The site on this KEOPS complex subunit from Candidatus Bathyarchaeota poses a mixed chemical problem. Flexible, positively charged lysines and arginines lie among exposed hydrophobic side chains, so a binder has to cover greasy surface while leaving each charge either paired or in water.

Target sequence: MGKARFKATIRFEAKNFRVAKAIALSVTPDNLTAPKGLKVKTMAVGRMVVSTVECNKSFETFLSTINDLIVCLQATEKSLRVV

Starting antibody Fv: VH: QVQLQQSGPGLVKPSGTLSLTCAVSGASINEENQFSWVRQSPGRGLEWIGGIFVDGTPYYSPSLKSRVTMSVDQPKNQFSLHLTSVTAADTAVYYCAREGILDEYWGQGTLVTVSS VL: DIQLTQSPSSLSVSVGDRVTITCRASQAIYRLLAWYQQKPGKAPKLLLYAVNIRLSGVPSRFSGSGSGTDFTLTISSLQPEDFATYYCQHSDDVYFFGGGTKVEIK

Modelled complex:
Amino acid sequence: MGKARFKATIRFEAKNFRVAKAIALSVTPDNLTAPKGLKVKTMAVGRMVVSTVECNKSFETFLSTINDLIVCLQATEKSLRVV
Amino acid sequence: QVQLQQSGPGLVKPSGTLSLTCAVSGASINEENQFSWVRQSPGRGLEWIGGIFVDGTPYYSPSLKSRVTMSVDQPKNQFSLHLTSVTAADTAVYYCAREGILDEYWGQGTLVTVSS
Amino acid sequence: DIQLTQSPSSLSVSVGDRVTITCRASQAIYRLLAWYQQKPGKAPKLLLYAVNIRLSGVPSRFSGSGSGTDFTLTISSLQPEDFATYYCQHSDDVYFFGGGTKVEIK
Repeated sequence: MGKARFKATIRFEAKNFRVAKAIALSVTPDNLTAPKGLKVKTMAVGRMVVSTVECNKSFETFLSTINDLIVCLQATEKSLRVV
Repeated sequence: QVQLQQSGPGLVKPSGTLSLTCAVSGASINEENQFSWVRQSPGRGLEWIGGIFVDGTPYYSPSLKSRVTMSVDQPKNQFSLHLTSVTAADTAVYYCAREGILDEYWGQGTLVTVSS
Repeated sequence: DIQLTQSPSSLSVSVGDRVTITCRASQAIYRLLAWYQQKPGKAPKLLLYAVNIRLSGVPSRFSGSGSGTDFTLTISSLQPEDFATYYCQHSDDVYFFGGGTKVEIK
């Protein structure tokens, strides 16, 4: 049972590893509390932020989850720039 | 339980090379981690030396870049620091660290003295 | 170069006290500021990352805030195990540590 009905990977390059780590760490609590049927994991690989979403629910739930994740990633990245 | 064990000589002659190894146990070295060296001395405080990723890509402190080499030996689950042309200013406690997303582990520290 | 100035350099407090430690950067920095705890003879331990994000296993009594040049670490109710030296650290492509704040028993 390892294969999800829907899977997406979101990748983007951060300024450096510390930014990538901060973004990944900031969203990880939300990822760990995902509802049943959803698995969200975010990691930092070098400067790259990599998020995966696996969904065994409806396609609509899958798209909503991706949209929320992208919003969260963007908000987190912007918050690190606040001076 | 993840542990980092440092090894290497505690005494180095001026103009020689400081060499330290950090062995990781309780977890495999993987792509989600950065492996770092930090040193501490009364005169300089805490100072980051550099970091390296599992693919061998290093990032060095600009002030030390010309004298620093780091490496990862993934089969041995180890990473290493080499600092060349040492002087008394390089006398410090040297720490290795493994940075993950949710955690960070440090070695026990190695006092390295640069002296004749 | 960015300098991080911590204040106070030391303080004497009692168990249960609210403790506030400040870290001031010499110029405005991104919110890539971390807080470390170090006990004598031990390696530093990361408590907070990116100003206010607690690492796994760090008690909720530790909190952080700030932006620009002024950052704080707060311990809401000091416990016996919290007597230590605390360092701020800014990490970008170049890493800087503050000079430390020693928290001692009164």

HC and LC mark the binder's heavy and light chains, and residues without a chain label belong to the target. Numbering is sequential along each chain. All structures here are predictions, and every outcome comes from scoring their interfaces, not from measurement.

## Round 1: CDR-H1 and L3

HC E31→Q, LC D92→P and LC D93→T make predicted binding much weaker. In the starting design, the first parent, HC E31 rests on V45, both aspartates hydrogen-bond to N16, and LC D92 pairs with K15. The variant has no reliable pose. Lost negative charge or a proline-constrained loop could be responsible.

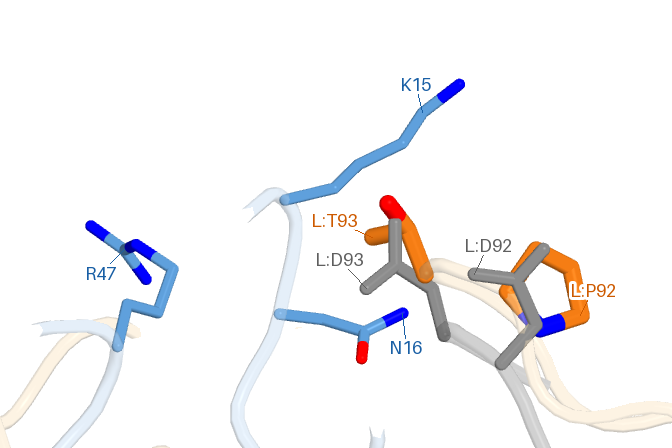
LC D92→P and LC D93→T near K15, N16 and R47, with old side chains gray, new ones orange and target residues blue. These views use one predicted model apiece and draw its polar contacts as dashes; the text follows the consensus of the predictions, so the two can differ.

## Round 2: CDR-H1 and L3

HC E32→D with LC Y95→R is disfavored by the calculation. The parent's HC E32 reaches K41 and M43, while LC Y95 lies against R18 and hydrogen-bonds to it. The variant cannot be placed with confidence, so repulsion between the new arginine and R18 is only an inference.

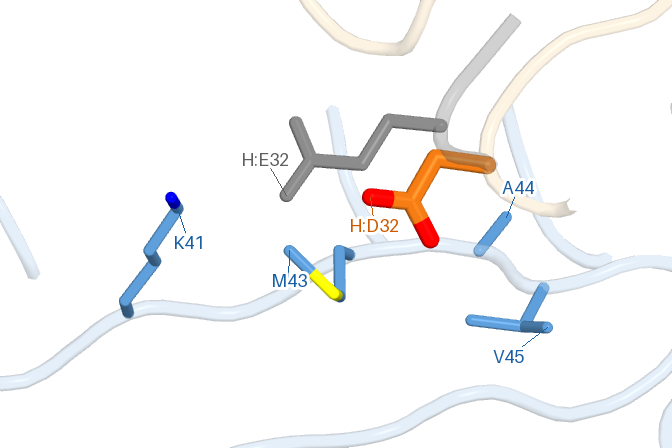
HC E32→D beside K41, M43, A44 and V45.

## Round 3: CDR-L1

LC R31→N leaves predicted affinity about level and is not kept. Packing against L80 and V82 disappears at this position, but the hydrogen bond to L80 survives, plausibly because it joins two backbones and needs no particular side chain.

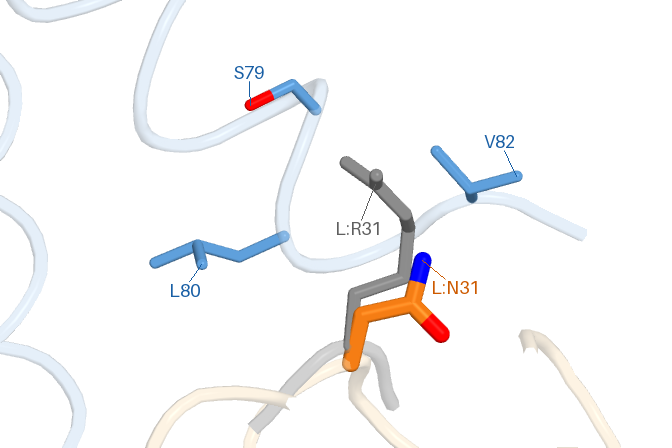
LC R31→N beside S79, L80 and V82.

## Round 4: CDR-L1

LC L33→Y is superior by the score and gives the new parent. Neither side chain holds a steady target contact. Nearby, LC I29 gains packing on K15 and a backbone hydrogen bond to V82, and LC Y30 meets V19, although HC E32 loses K41. The tyrosine probably acts indirectly, by repositioning its loop.

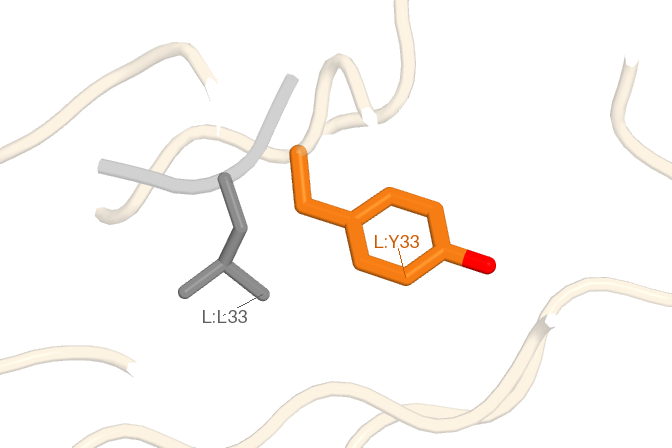
LC L33→Y, with no target residue close enough to draw.

## Round 5: CDR-H1 and H3

With HC E32→V and HC I101→F, predicted binding is essentially unchanged, and the parent stays. The valine gives up M43 and only grazes F17 and A44 to G46. The phenylalanine keeps L25 and exchanges K21 for A24 and M43. This hydrophobic patch seems to accept a ring without evident gain.

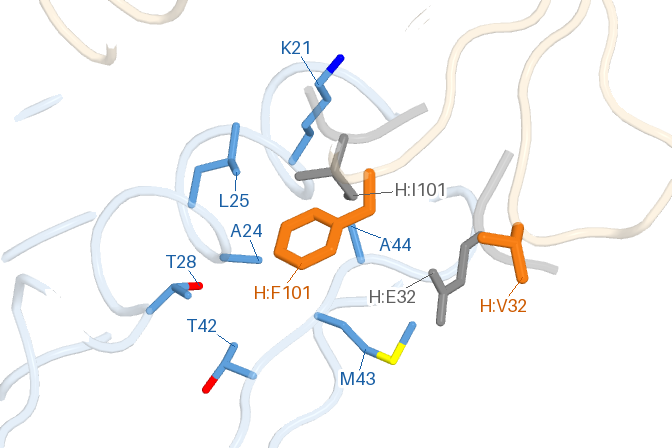
HC I101→F and HC E32→V near K21, A24, L25, M43 and A44.

## Round 6: CDR-L3

LC Q89→D plus LC D93→E is computed to be neutral and is not carried forward. At LC 89, a hydrogen bond to R18 becomes a salt bridge. The longer acid at LC 93 keeps K15 and also reaches R47. Desolvation costs, or contacts lost elsewhere with K15, L25 and R81, may offset the new pairs.

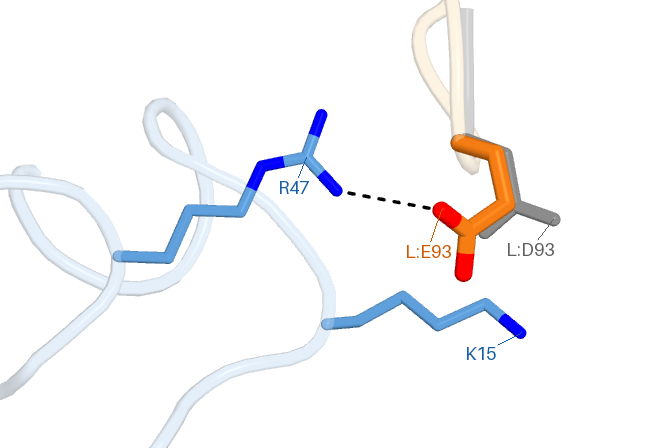
LC D93→E with K15 and R47.

## Round 7: CDR-H2, L1 and L3

Combining HC Y59→V, LC L32→H and LC Y95→R is strongly disfavored by the calculation. The original residues cover R47, the R18–V19 pair and R18, respectively, and no dependable pose emerges without them. Both variants carrying LC R95 fare poorly, which suggests a charge conflict with R18 but does not isolate it.

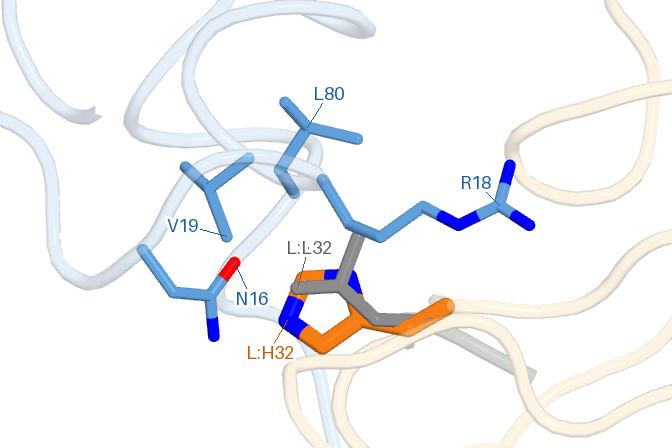
LC L32→H among N16, R18, V19 and L80.

## Round 8: CDR-H3, L1 and L3

For HC E99→N, LC R31→M and LC D92→N, predicted affinity is far lower. The parent has salt bridges from HC E99 to R18 and from LC D92 to K15, while LC R31 hydrogen-bonds to the S79 and L80 backbones. The new arrangement is uncertain, but neutralizing two acids facing basic residues is a likely cost.

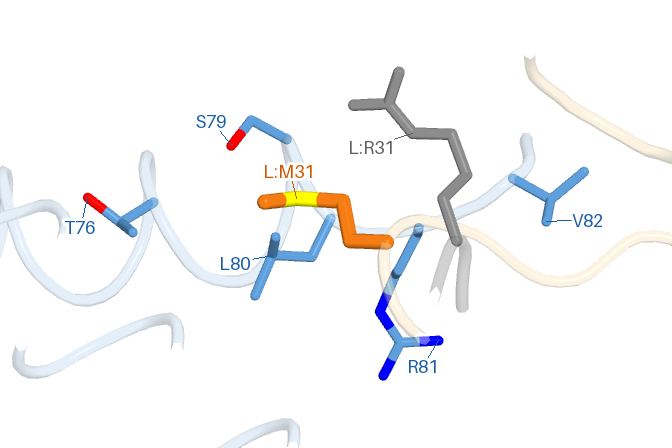
LC R31→M laid onto the parent's pose, near S79, L80, R81 and V82.

## Round 9: CDR-H2, H3 and L3

HC Y59→W, HC L102→P and LC D93→E together are inferior by the score. The glutamate preserves the K15 salt bridge, whereas packing dwindles between HC 59 and R47 and between HC 102 and L25. That points tentatively to the HC mutations.

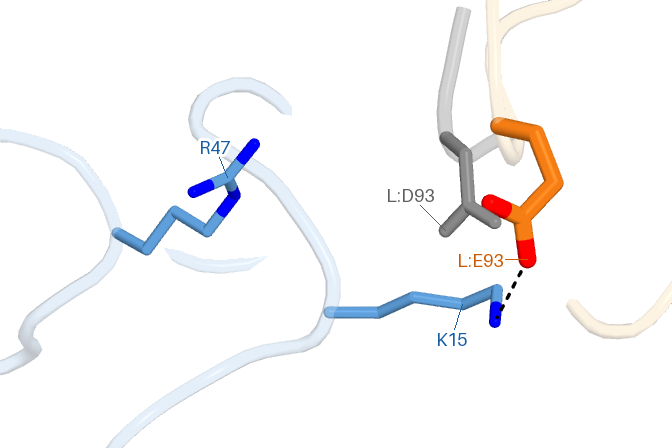
LC D93→E near K15 and R47.

## Round 10: CDR-H3 and L3

HC I101→T with LC Q89→Y is computed to be unfavorable. In the parent, the isoleucine lies against K21 and L25, and the glutamine hydrogen-bonds to R18. Threonine offers less hydrophobic surface and tyrosine might crowd R18, but there is no trustworthy pose to check either idea.

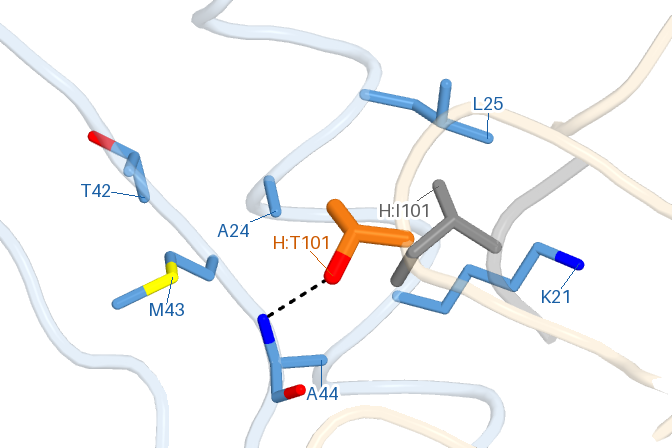
HC I101→T near K21, A24, L25 and M43.

## Round 11: CDR-L1 and L3

With LC R31→K, LC L32→V and LC S91→G, predicted binding is stronger, and all three enter the parent. The lysine retains the L80 backbone bond and lies along L80 to V82. The valine still covers R18 and V19, while the glycine trades R18 packing for a backbone hydrogen bond to N16. Smaller side chains may let these loops settle closer.

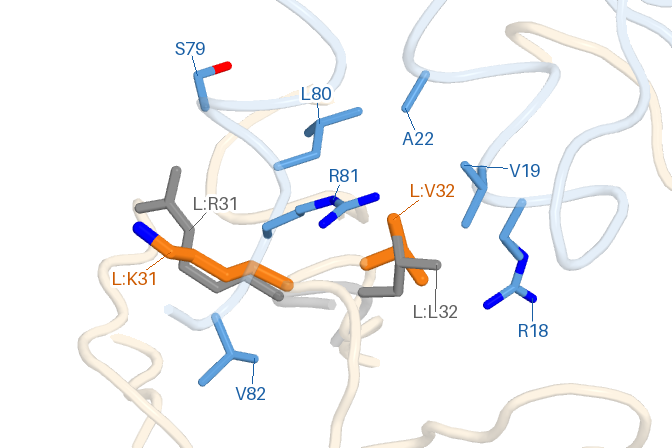
LC R31→K and LC L32→V near R18, V19 and S79 to V82.

## Round 12: CDR-H3 and L1

HC L102→R with LC Y30→D is favored by the calculation, and both are kept. The arginine maintains L25 packing and extends to P29. The aspartate replaces the tyrosine's broad contact with K15, V19, E77, L80 and R81 by a salt bridge to K15. LC V32 gains A22 and a backbone bond to R18, though HC E99 loses R18. Either mutation could supply the benefit.

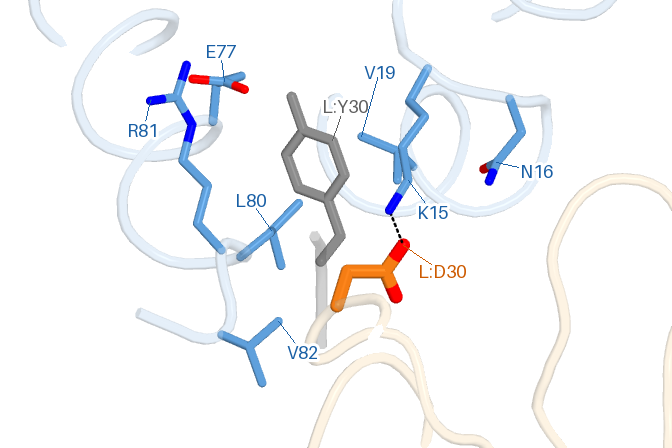
LC Y30→D near K15, V19, E77, L80 and R81.

## Round 13: CDR-H1

HC E32→Y lowers predicted affinity. The glutamate leans on M43, whereas the tyrosine finds no lasting contact. Valine also lost M43 in the neutral round 5, but there HC F101 covered that residue. The cost here may be unreplaced packing or a poorly fitting ring.

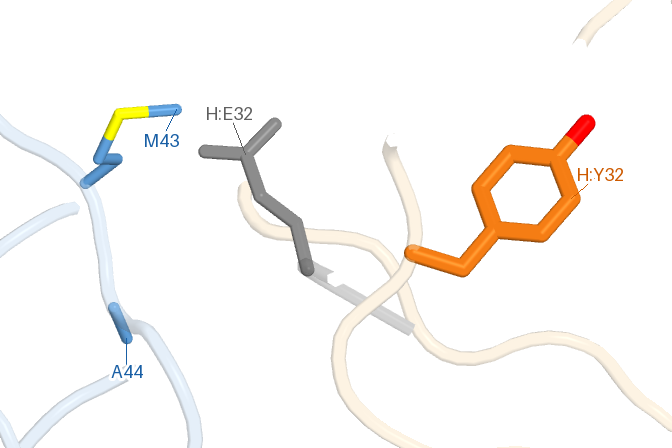
HC E32→Y beside M43 and A44.

## Round 14: CDR-H2, L1 and LC framework

The set HC Y59→F, LC D30→Y and LC Y49→V is inferior by the score. LC Y30 recovers its broad contacts, and HC 59 loses a marginal touch on R47. Framework LC Y49 spans K21, A22 and L25 and hydrogen-bonds to the R18 backbone, while valine merely brushes that helix. This shortening seems the likeliest cause.

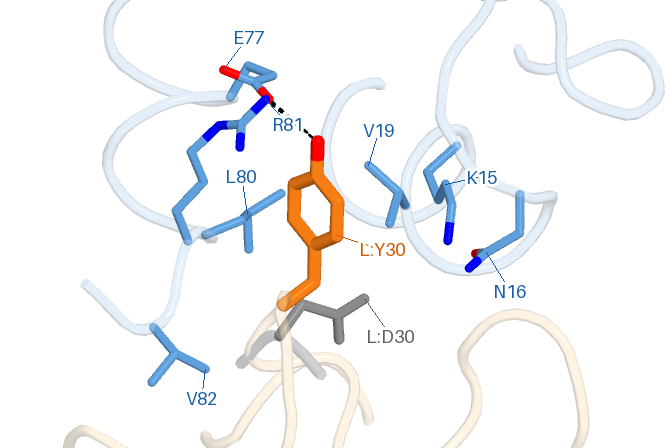
LC D30→Y near K15, V19, E77, L80 and R81.

## Round 15: CDR-H1, H3 and L1

HC N30→T, HC I101→V and LC D30→Y score about even with the parent, which is retained. HC 30 stays off the target, and the valine keeps L25 and A44 but not K21 or A24. LC Y30 again swaps the K15 salt bridge for wider contact, while LC V32 loses A22 and its backbone bond to R18. These changes may cancel.

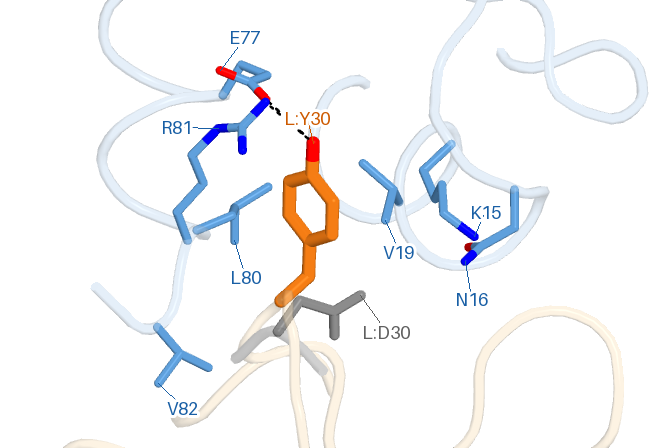
LC D30→Y beside K15, V19, E77 and L80 to V82.

## Round 16: CDR-H1 and H3

HC N30→T, HC F35→L and HC I101→V give higher predicted affinity and join the parent. Neither HC 30 nor HC 35 steadily touches the target, and the valine covers A24, L25 and A44. HC R102 gains a hydrogen bond to the A24 backbone, and HC E104 pairs with K21. Relative to round 15, this variant both adds HC L35 and retains LC D30, so either may explain the difference.

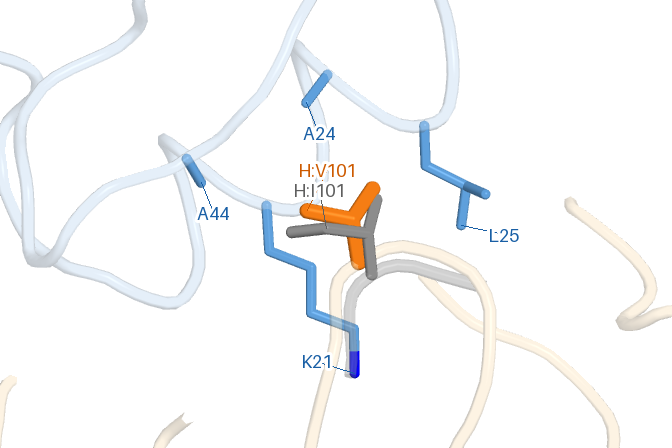
HC I101→V among K21, A24, L25 and A44.

## Round 17: CDR-H3 and L3

After HC G100→N and LC D92→V, predicted binding is weaker. The glycine's backbone hydrogen bond to K21 is lost, perhaps because asparagine favors another loop shape. The valine packs more fully on N16, but salt bridges from LC D30 to K15 and from LC D93 to R47 disappear.

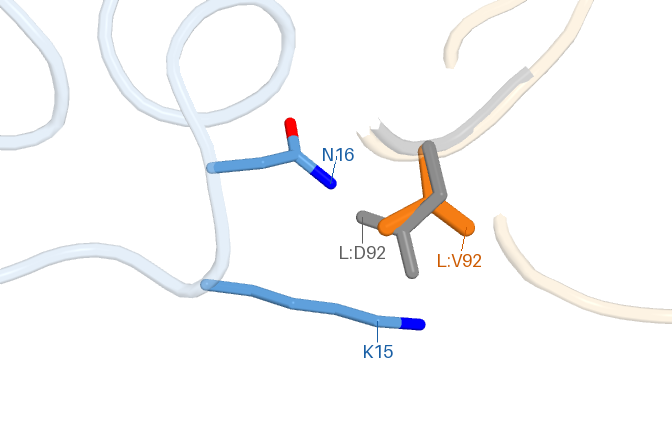
LC D92→V beside K15 and N16.

## Round 18: CDR-H3 and L3

HC E104→V, LC D92→K and LC Y95→W are computed to be highly unfavorable. The valine forfeits the K21 salt bridge, the lysine only skims N16 and R18 as the aspartate did, and the tryptophan still covers R18. HC R102 gains a salt bridge with the target's D30, but LC D30 loses K15. A more positive binder probably suits this basic patch poorly.

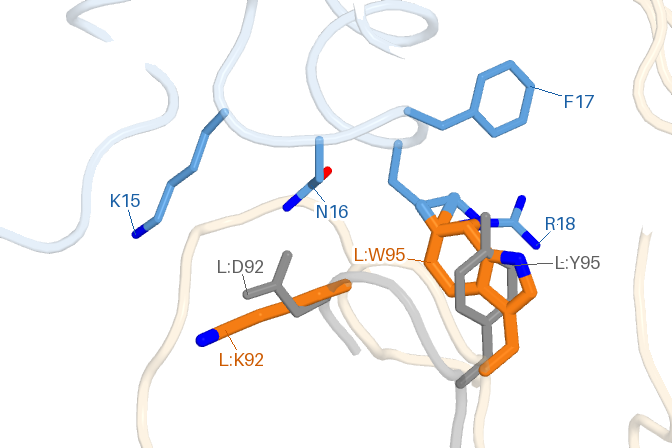
LC Y95→W and LC D92→K near K15, N16, F17 and R18.

## What the target wants

The best design comes from round 16. It is far superior to the start by the score, and its interface is predicted with confidence.

Final sequence: VH: QVQLQQSGPGLVKPSGTLSLTCAVSGASITEENQLSWVRQSPGRGLEWIGGIFVDGTPYYSPSLKSRVTMSVDQPKNQFSLHLTSVTAADTAVYYCAREGVRDEYWGQGTLVTVSS VL: DIQLTQSPSSLSVSVGDRVTITCRASQAIDKVYAWYQQKPGKAPKLLLYAVNIRLSGVPSRFSGSGSGTDFTLTISSLQPEDFATYYCQHGDDVYFFGGGTKVEIK

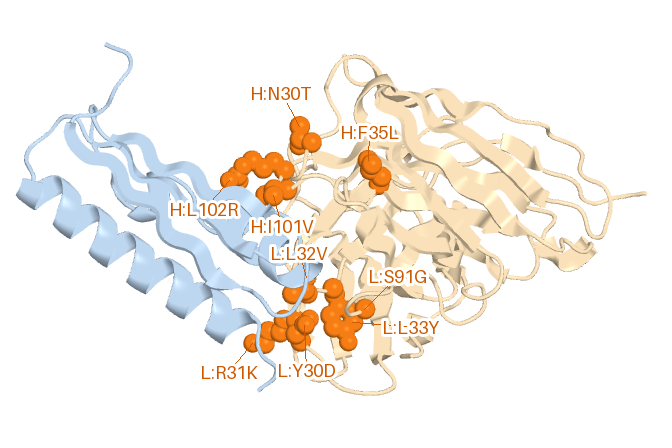
The final complex, with the target pale blue, the binder pale orange and side chains that differ from the start as orange spheres.

The predictions favor acids facing the basic residues: LC D30 at K15, HC E99 and HC E104 at K21, and LC D93 at R47. Along the helix from F17 to S26, they favor aromatics at HC 53, LC 49 and LC 95, compact hydrophobes at LC 32, LC 53 and HC 101, and a polar partner for R18 at LC 89. Hydrogen bonds involving backbone atoms complete the modelled interface, linking HC G100 to K21, HC R102 to A24 and LC K31 to L80. LC Y33 appears to help indirectly.

The calculation disfavors tyrosine at HC 32. On evidence from combined mutations only, it also disfavors removing acids from CDR-H3 and L3, placing positive charge at LC 92 or LC 95, and shortening LC Y49. Extra salt bridges or larger side chains do not by themselves ensure stronger predicted binding.